Client: The target is dihydrofolate reductase from Nostocales, possibly one domain of the full protein, and the binder is a 63-residue minibinder.

Target sequence: MSLISLIAAISENRILADSTKEHIHVGIPWNIPSDVRYFQEVTWRHPVIMGRKTYSTFNTPLQNRTNIIVTRDTDYQAPGCLVFHSLQEAIDWAKMSETEEIFIAGGGQIYTEAIKFADKLYLTIVEGNFVGDIYFPEFANFGKVIKEKQLQENGFQFKFVEIERCVNEVTQPTMMG

Starting binder sequence: MSALEEQGEKIKAAIEGGASKEEVSALDAQYFALLLKEIAGFDEEQFKAFDELLDMILEYMNQ

Predicted starting complex, target first:
């Protein structure tokens, strides 16, 4: 069965971007080329689902990945990409052709909807609190850290983290209450 | 030569010339903006060049 995974770079206060500064690094408040590399490596040869606004920041299909765009605009077309009008339709299509892993790459609204279905998170967590208005959803249900690597670049401290959804302990018959 | 490739060469030259970490970091930050626009279109050769450059930068910055 294919996994549904979210991939995002966030601050400790879960900021993804500042929409008032889209003219500067598309509103991303940090400068970390290593995160750009990480995204390419993790998503390589897998389907990537994203909102139209996220795709518009680069407007070129990611090579060696199936590019899937979600938008309510029924007239929208993006050469080299598949276009769906709901996240559920996009996920359903991807599961028919993908056996390993399906990636959700944002933006904030898409993450908020998708995290309910997600099995795994690939997070770049940038140390510190940042100013912004686009947030990654709460992820308290993802507590099983699988991998973690601490780095620094351009004055930013950050880590790459892989996190799975917690096992529900209530399903185990124990005397613990 | 693309603007991204030119910026990469500036970083290499700065590192080889013993530039301060602050100078290399400023060049790397400028590289980031260009990278965001171009990475989607990279072929295998461009990815390899990018990987090698980034490894050089990270090694230098973490000395």
């Amino acid at each position: 069965m294919s996994l549904i995974s979210l991939i995002a770079a966030i601050s400790e206060n879960r900021i993804l971007a500042d929409s008032t500064k889209e003219h500067i690094h598309v509103g991303i408040p940090w400068n970390i080329p290593s995160d750009v590399r990480y995204f390419q490596e993790v998503t390589w040869r897998h389907p990537v689902i994203m909102g139209r606004k996220t795709y518009s920041t680069f407007n070129t299909p990611l090579q060696n990945r199936t590019n899937i765009i979600v938008t309510r605009d029924t007239d929208y077309q993006a050469p080299g990409c598949l276009v769906f009008h709901s996240l559920q339709e996009a996920i359903d299509w991807a599961k028919m052709s993908e056996t390993e892993e399906i990636f959700i790459a944002g933006g904030g609204q898409i993450y908020t909807e998708a995290i309910k279905f997600a099995d795994k998170l690939y997070l770049t967590i940038v140390e510190g609190n940042f100013v912004g208005d686009i947030y990654f959803p709460e992820f308290a249900n993802f507590g099983k850290v699988i991998k973690e690597k601490q780095l620094q670049e351009n004055g930013f401290q950050f880590k790459f983290v892989e996190i799975e959804r917690c096992v529900n302990e209530v399903t185990q018959p124990t005397m613990m209450g | 030569m693309s603007a991204l490739e030119e910026q990469g060469e500036k970083i290499k030259a700065a590192i080889e010339g013993g530039a301060s970490k602050e100078e290399v970091s400023a060049l790397d930050a400028q590289y980031f903006a260009l990278l965001l626009k171009e990475i989607a279109g990279f072929d295998e050769e461009q990815f390899k060049a990018f990987d090698e450059l980034l490894d050089m930068i990270l090694e230098y910055m973490n000395q």

The structures are predicted, and each verdict on binding is a computed one, drawn from how a structure prediction model rated the interface, not from a measurement.

The first round changes the binder's second helix: Leu35Met. What does it do?

Consultant: It is predicted to be deleterious. Leu35 sits against Pro33 and Val36 on a helix of the target, and Met35 touches the same two residues. The contacts therefore don't explain the loss. One possibility is that the longer, more flexible methionine fills this small hydrophobic site less well. The starting design remains the baseline.

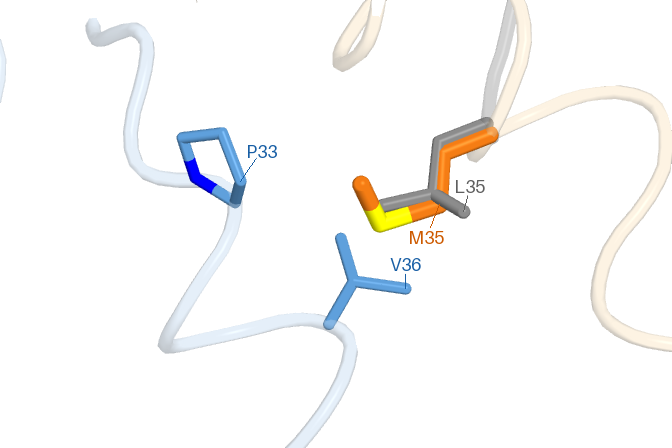
Leu35Met on the binder, with the old side chain in gray, the new one in orange and target residues Pro33 and Val36 in blue. Only one of the repeated predictions is pictured each time, with dashes for its possible hydrogen bonds; the text goes by what most predictions agree on, which may be fewer bonds.

Client: The next round moves to the binder's third helix, with Leu54Ala. How does that mutation fare?

Consultant: Its predicted effect is neutral. Leu54 lies over the target's Pro33, Ser34 and Arg37, while the much smaller Ala54 keeps only Arg37. Losing two contacts at no predicted cost suggests that a large hydrophobic side chain isn't essential here. A neutral result doesn't displace the baseline, so Leu54 stays.

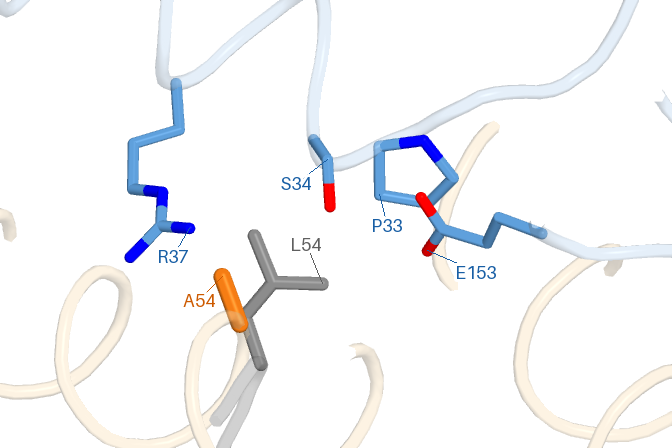
Leu54Ala on the binder, beside target residues Pro33, Ser34, Arg37 and Glu153.

Client: Back on helix 2, what about Ile39Glu?

Consultant: This one is predicted to be strongly deleterious. Ile39 packs against the target's Val36 and Gln40. With Glu39, the model can no longer place the binder with any confidence, so there are no new contacts worth reading. The likely problem is a charged side chain where a hydrophobic one had been resting partly on a valine. Ile39 is kept.

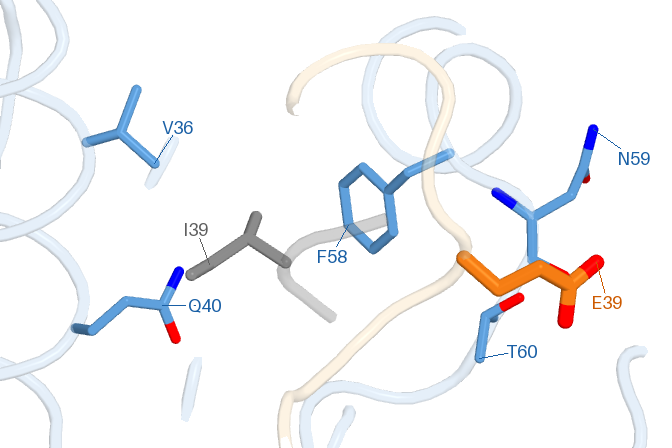
Ile39Glu, with the variant laid onto the earlier design's pose, near target residues Val36, Gln40, Phe58, Asn59 and Thr60.

Client: Ala33Glu also puts a glutamate on helix 2. Is the result similar?

Consultant: No, Ala33Glu is predicted to be beneficial. Ala33 is at the edge of the interface, only just reaching the target's His25, and Glu33 packs against that histidine properly. A longer, acidic side chain plausibly suits a polar neighbor that can carry positive charge. There are losses elsewhere: the binder's Ser25 gives up its hydrogen bond to target Asn154, and Asp28 no longer packs on Pro33. The mutation is carried forward, and the baseline now has Glu33.

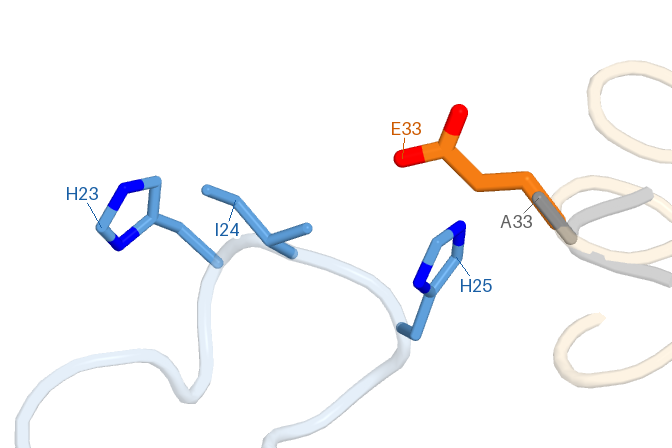
Ala33Glu on the binder, with target residues His23, Ile24 and His25.

Client: With Glu33 in place, the next round tries Phe50Tyr on helix 3. What does the added hydroxyl do?

Consultant: The mutation is predicted to be strongly deleterious. Phe50 packs on the target's Arg37, an aromatic ring against a long charged side chain. Tyr50 keeps the ring, yet the model loses its confident placement of the binder. The extra polar group may be poorly tolerated at this spot, though without a reliable pose that is only an inference. Phe50 stays.

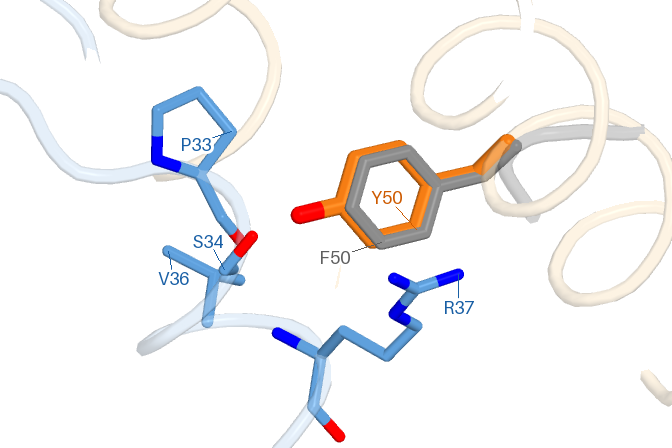
Phe50Tyr, with the variant laid onto the earlier design's pose, near target residues Pro33, Ser34, Val36 and Arg37.

Client: Lys37Pro falls in the middle of helix 2. Does that residue matter to the target?

Consultant: Hardly by its own contacts, but the mutation is predicted to be strongly deleterious. Lys37 only grazes the target's Phe58, and Pro37 has no lasting contact at all. Other positions even gain: Ser25 recovers its hydrogen bond to Asn154, and the backbone of Asp51 bonds to Arg37. The contacts don't account for the drop. Proline fits badly inside a helix, so the harm more likely lies in the binder's own fold. Lys37 is retained.

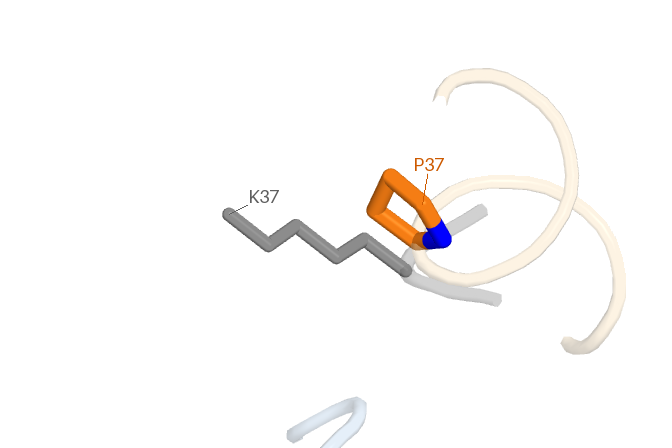
Lys37Pro on the binder's second helix, with no target residue close enough to be drawn.

Client: Asp28Arg reverses a charge near the start of helix 2. What happens?

Consultant: It is predicted to be strongly deleterious. In the baseline, Asp28 makes a hydrogen bond to the target's Asn154. With Arg28, the model finds no dependable position for the binder. The target's Glu153 is nearby, so a positive charge might have looked attractive, but charge alone evidently doesn't decide this site. Arginine's much greater length may be the difficulty. Asp28 remains.

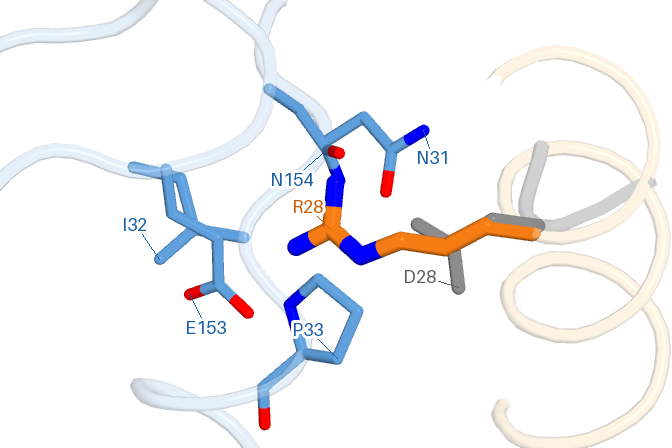
Asp28Arg, with the variant laid onto the earlier design's pose, near target residues Asn31, Ile32, Pro33, Glu153 and Asn154.

Client: The next round returns to position 54, this time with Leu54Thr. Does threonine behave like alanine?

Consultant: It does better: the mutation is predicted to be beneficial. Thr54 lets go of the target's Pro33 but still packs on Ser34 and Arg37, whereas alanine kept only Arg37. A small side chain with some polarity seems to suit these two polar neighbors. The rest of the interface shifts too: Asp28 packs on Pro33 again, while Ala40 loses its backbone hydrogen bond with Gln63. Thr54 joins Glu33 in the baseline.

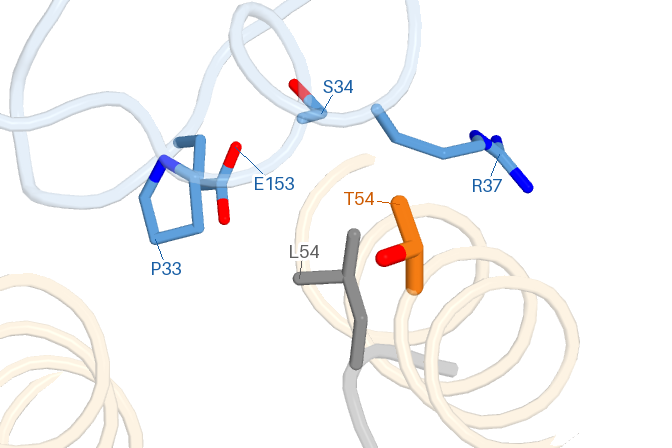
Leu54Thr on the binder, beside target residues Pro33, Ser34, Arg37 and Glu153.

Client: Next is Phe32Gln on helix 2. Can a polar side chain work there?

Consultant: Not according to the prediction, which is strongly deleterious. Phe32 touches five target residues: His25, Asn31, Ile32, Pro33 and Val36. Gln32 leaves the model without a confident pose. Glutamine lacks the aromatic ring and much of the hydrophobic surface that a mostly nonpolar pocket would favor, which is the probable reason. Phe32 is kept.

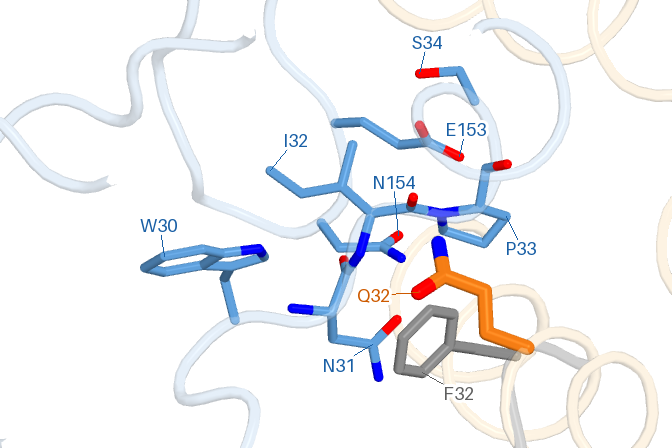
Phe32Gln, with the variant laid onto the earlier design's pose, near target residues Trp30, Asn31, Ile32, Pro33, Ser34, Glu153 and Asn154.

Client: Position 54 comes up once more, with Thr54Tyr. What does a large aromatic residue do there?

Consultant: It adds contacts, yet it is predicted to be strongly deleterious. Tyr54 packs on the target's Pro33, Ser34, Arg37 and Glu153 and hydrogen-bonds to Glu153, where Thr54 touches only Ser34 and Arg37. Meanwhile, Phe50 loses Val36, and the backbone of Asp51 loses its hydrogen bond to Arg37. The bulk of tyrosine probably disturbs its neighbors more than its own contacts repay. The baseline keeps Thr54.

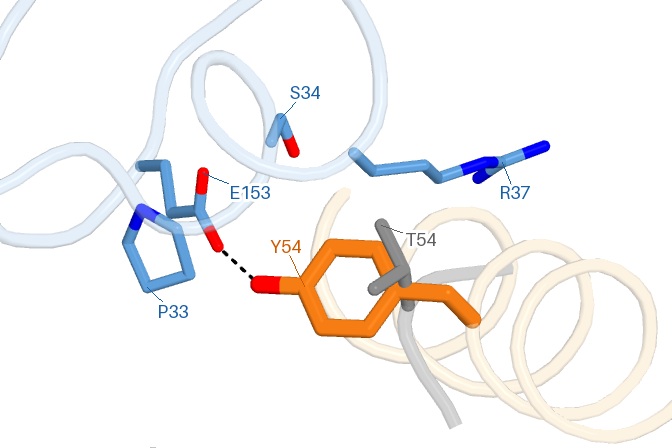
Thr54Tyr on the binder, beside target residues Pro33, Ser34, Arg37 and Glu153.

Client: Asp55Glu keeps the negative charge on helix 3. Is it an even swap?

Consultant: No, it is predicted to be strongly deleterious. Asp55 forms a salt bridge with the target's Arg37, and Glu55 scarcely reaches that arginine. The same charge on a longer side chain apparently isn't equivalent here. The backbone bond from Asp51 to Arg37 disappears as well, so this arginine is held less firmly in the model. Asp55 stays.

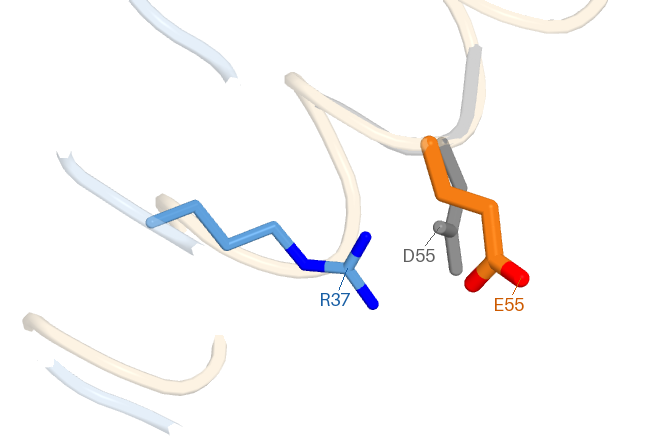
Asp55Glu on the binder, with target residue Arg37.

Client: Near the end of helix 3, what does Asn62Glu do?

Consultant: Asn62Glu is predicted to be strongly deleterious. Asn62 packs on the target's Leu151, and its side chain hydrogen-bonds to the backbone of Gln152. Glu62 keeps neither contact, and the neighboring Met61 loses its own backbone bond to Gln152. A longer, charged side chain seems a poor replacement for the compact, neutral amide. Asn62 is retained.

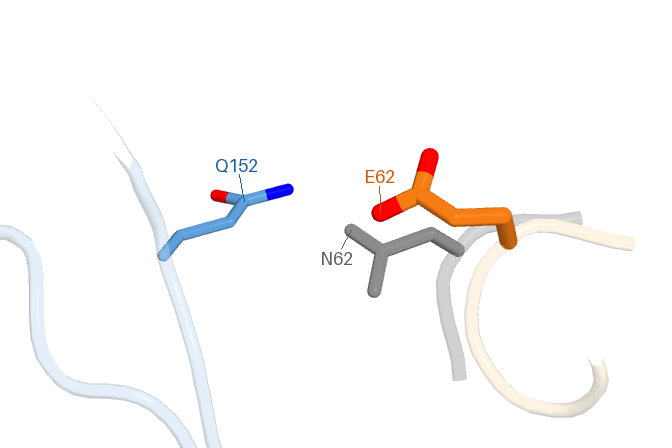
Asn62Glu, with the old binder laid onto the new pose, near target residue Gln152.

Client: Phe47Leu swaps an aromatic residue for an aliphatic one at the start of the contact face on helix 3. How does it come out?

Consultant: It is predicted to be neutral. Phe47 packs on the target's Gln40 and Trp44, and Leu47 holds both. The aromatic ring therefore seems unnecessary here, as long as a sizeable hydrophobic side chain remains. With no gain, the baseline keeps Phe47.

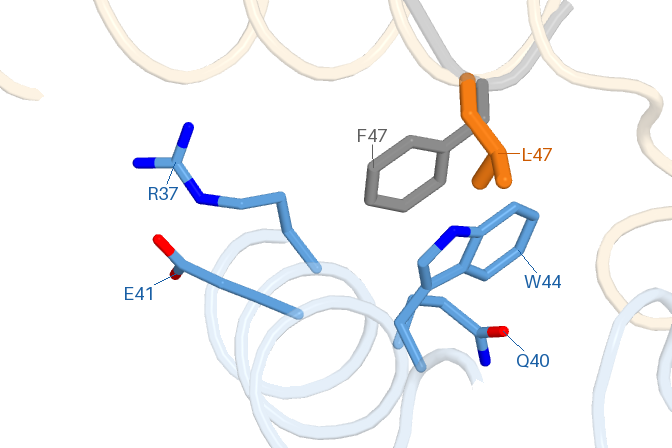
Phe47Leu on the binder, with target residues Arg37, Gln40, Glu41 and Trp44.

Client: Asp51Ser takes a negative charge off helix 3. What does that do to the contacts with Arg37?

Consultant: The mutation is predicted to be beneficial, even though a salt bridge goes. Asp51 pairs with the target's Arg37 but also sits close to Glu41, which carries the same charge. Ser51 still packs on Arg37, hydrogen-bonds to it and keeps the backbone bond. Relief from the repulsion with Glu41 is a reasonable explanation, since Asp55 still supplies a salt bridge to Arg37. Ser51 is carried forward alongside Glu33 and Thr54.

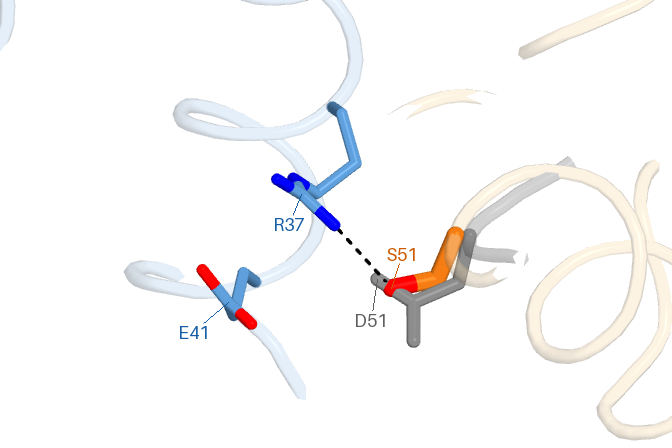
Asp51Ser on the binder, with target residues Arg37 and Glu41.

Client: Asp28 is tested again on this new baseline, now with Asp28Glu. Does keeping the charge help?

Consultant: It doesn't rescue the site; the prediction is strongly deleterious. Asp28 packs on the target's Pro33 and Asn154 and hydrogen-bonds to Asn154. Glu28 still packs on both and adds Glu153, a residue of like charge, but the hydrogen bond is gone. Phe32 and Glu33 also lose their contacts with His25. As with arginine, a side chain longer than aspartate seems to fit poorly. Asp28 remains.

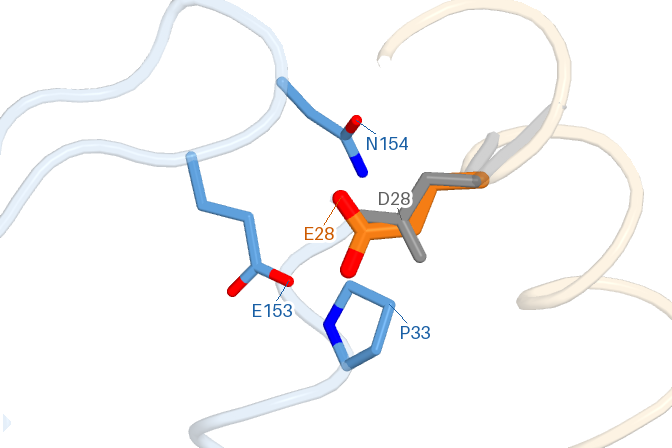
Asp28Glu on the binder, beside target residues Pro33, Glu153 and Asn154.

Client: Phe32Tyr keeps the ring that glutamine lacked. What is the result?

Consultant: Phe32Tyr is predicted to be neutral. Tyr32 still packs on the target's Asn31, Ile32, Pro33 and Val36, and its side chain gains a hydrogen bond to the backbone of Trp30. Against that, it loses His25, and Glu33 no longer packs there either. These changes may roughly cancel out. The baseline keeps Phe32.

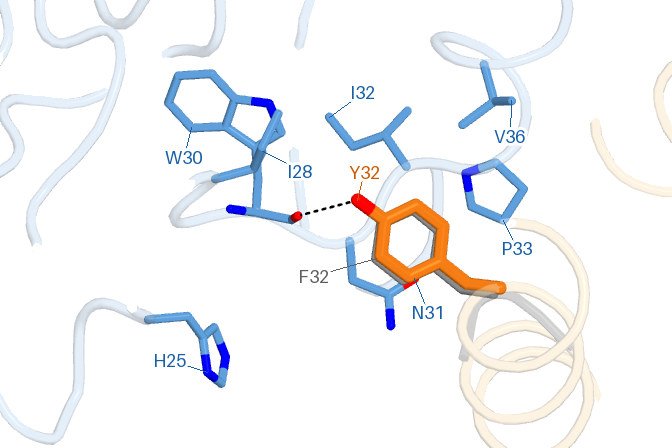
Phe32Tyr on the binder, with target residues His25, Ile28, Trp30, Asn31, Ile32, Pro33 and Val36.

Client: Asn62Ser is smaller than the glutamate tried before, and uncharged. Does it hold the site?

Consultant: No, it is predicted to be deleterious, though less severely than glutamate. Ser62 has no stable contact with the target, so the packing on Leu151 and the hydrogen bond to the backbone of Gln152 both vanish, along with Met61's backbone bond. Serine is polar but probably too short to replace asparagine. Asn62 stays.

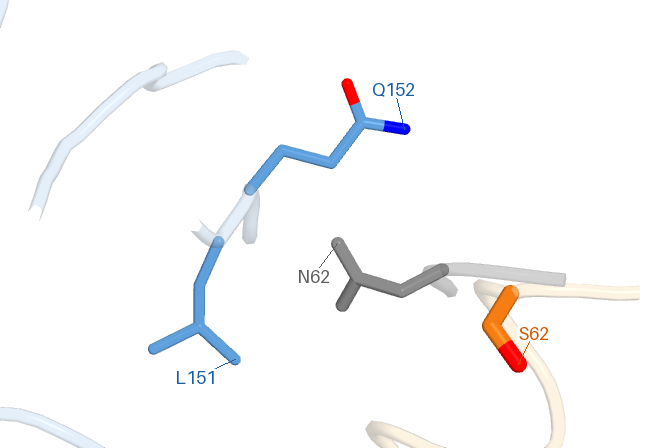
Asn62Ser on the binder, with target residues Leu151 and Gln152.

Client: Ala40Met enlarges a small residue near the end of helix 2. What does the extra size bring?

Consultant: It brings more contact, but it is predicted to be deleterious. Ala40 packs on the target's Thr60 and shares a backbone hydrogen bond with Gln63. Met40 keeps both and adds Phe58 and Leu62, while Glu44 loses its packing on Trp44. The added bulk may upset the fit nearby, though the contacts don't settle it. Ala40 is kept.

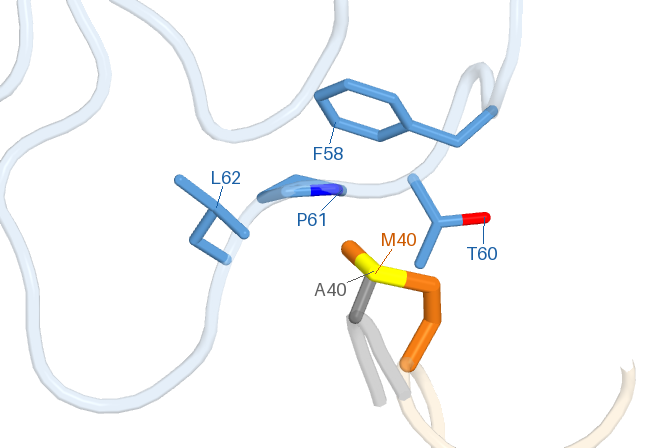
Ala40Met on the binder, with target residues Phe58, Thr60, Pro61 and Leu62.

Client: Where does that leave the best design?

Consultant: It is the baseline from the Asp51Ser round, carrying Ala33Glu, Leu54Thr and Asp51Ser. Together they are predicted to be strongly beneficial relative to the start.

Final binder sequence: MSALEEQGEKIKAAIEGGASKEEVSALDAQYFELLLKEIAGFDEEQFKAFSELTDMILEYMNQ

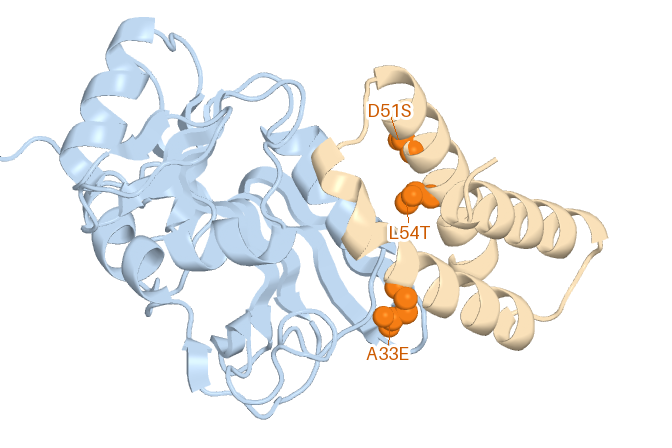
The whole final complex, with the target in pale blue, the binder in pale orange and the side chains that differ from the start as orange spheres.

Client: What, then, does this target want from a binder?

Consultant: The predictions favor two binder helices lying against the target helix that runs from Pro33 to Glu41, with supporting contacts at both ends. On helix 2, position 32 wants an aromatic ring: phenylalanine and tyrosine score alike, while glutamine fails. Position 39 favors a hydrophobic side chain over a charged one, and leucine is preferred to methionine at 35. Position 28 favors the short aspartate, since both longer replacements fare badly. Glutamate at 33 suits His25, and Ala40 is best left small.

On helix 3, Arg37 is the central partner. Asp55 should keep its salt bridge, and glutamate is no substitute. Position 51 favors serine, which still bonds to Arg37 without placing a negative charge near Glu41. Position 54 favors a small residue, threonine above alanine, with tyrosine too large. Position 50 favors phenylalanine over tyrosine, position 47 accepts either phenylalanine or leucine, and position 62 wants asparagine for Leu151 and the backbone of Gln152.

The predictions warn against proline within helix 2, longer acids in place of Asp28 or Asp55, and bulk added simply to gain contacts. Both Tyr54 and Met40 touch more of the target and still score worse.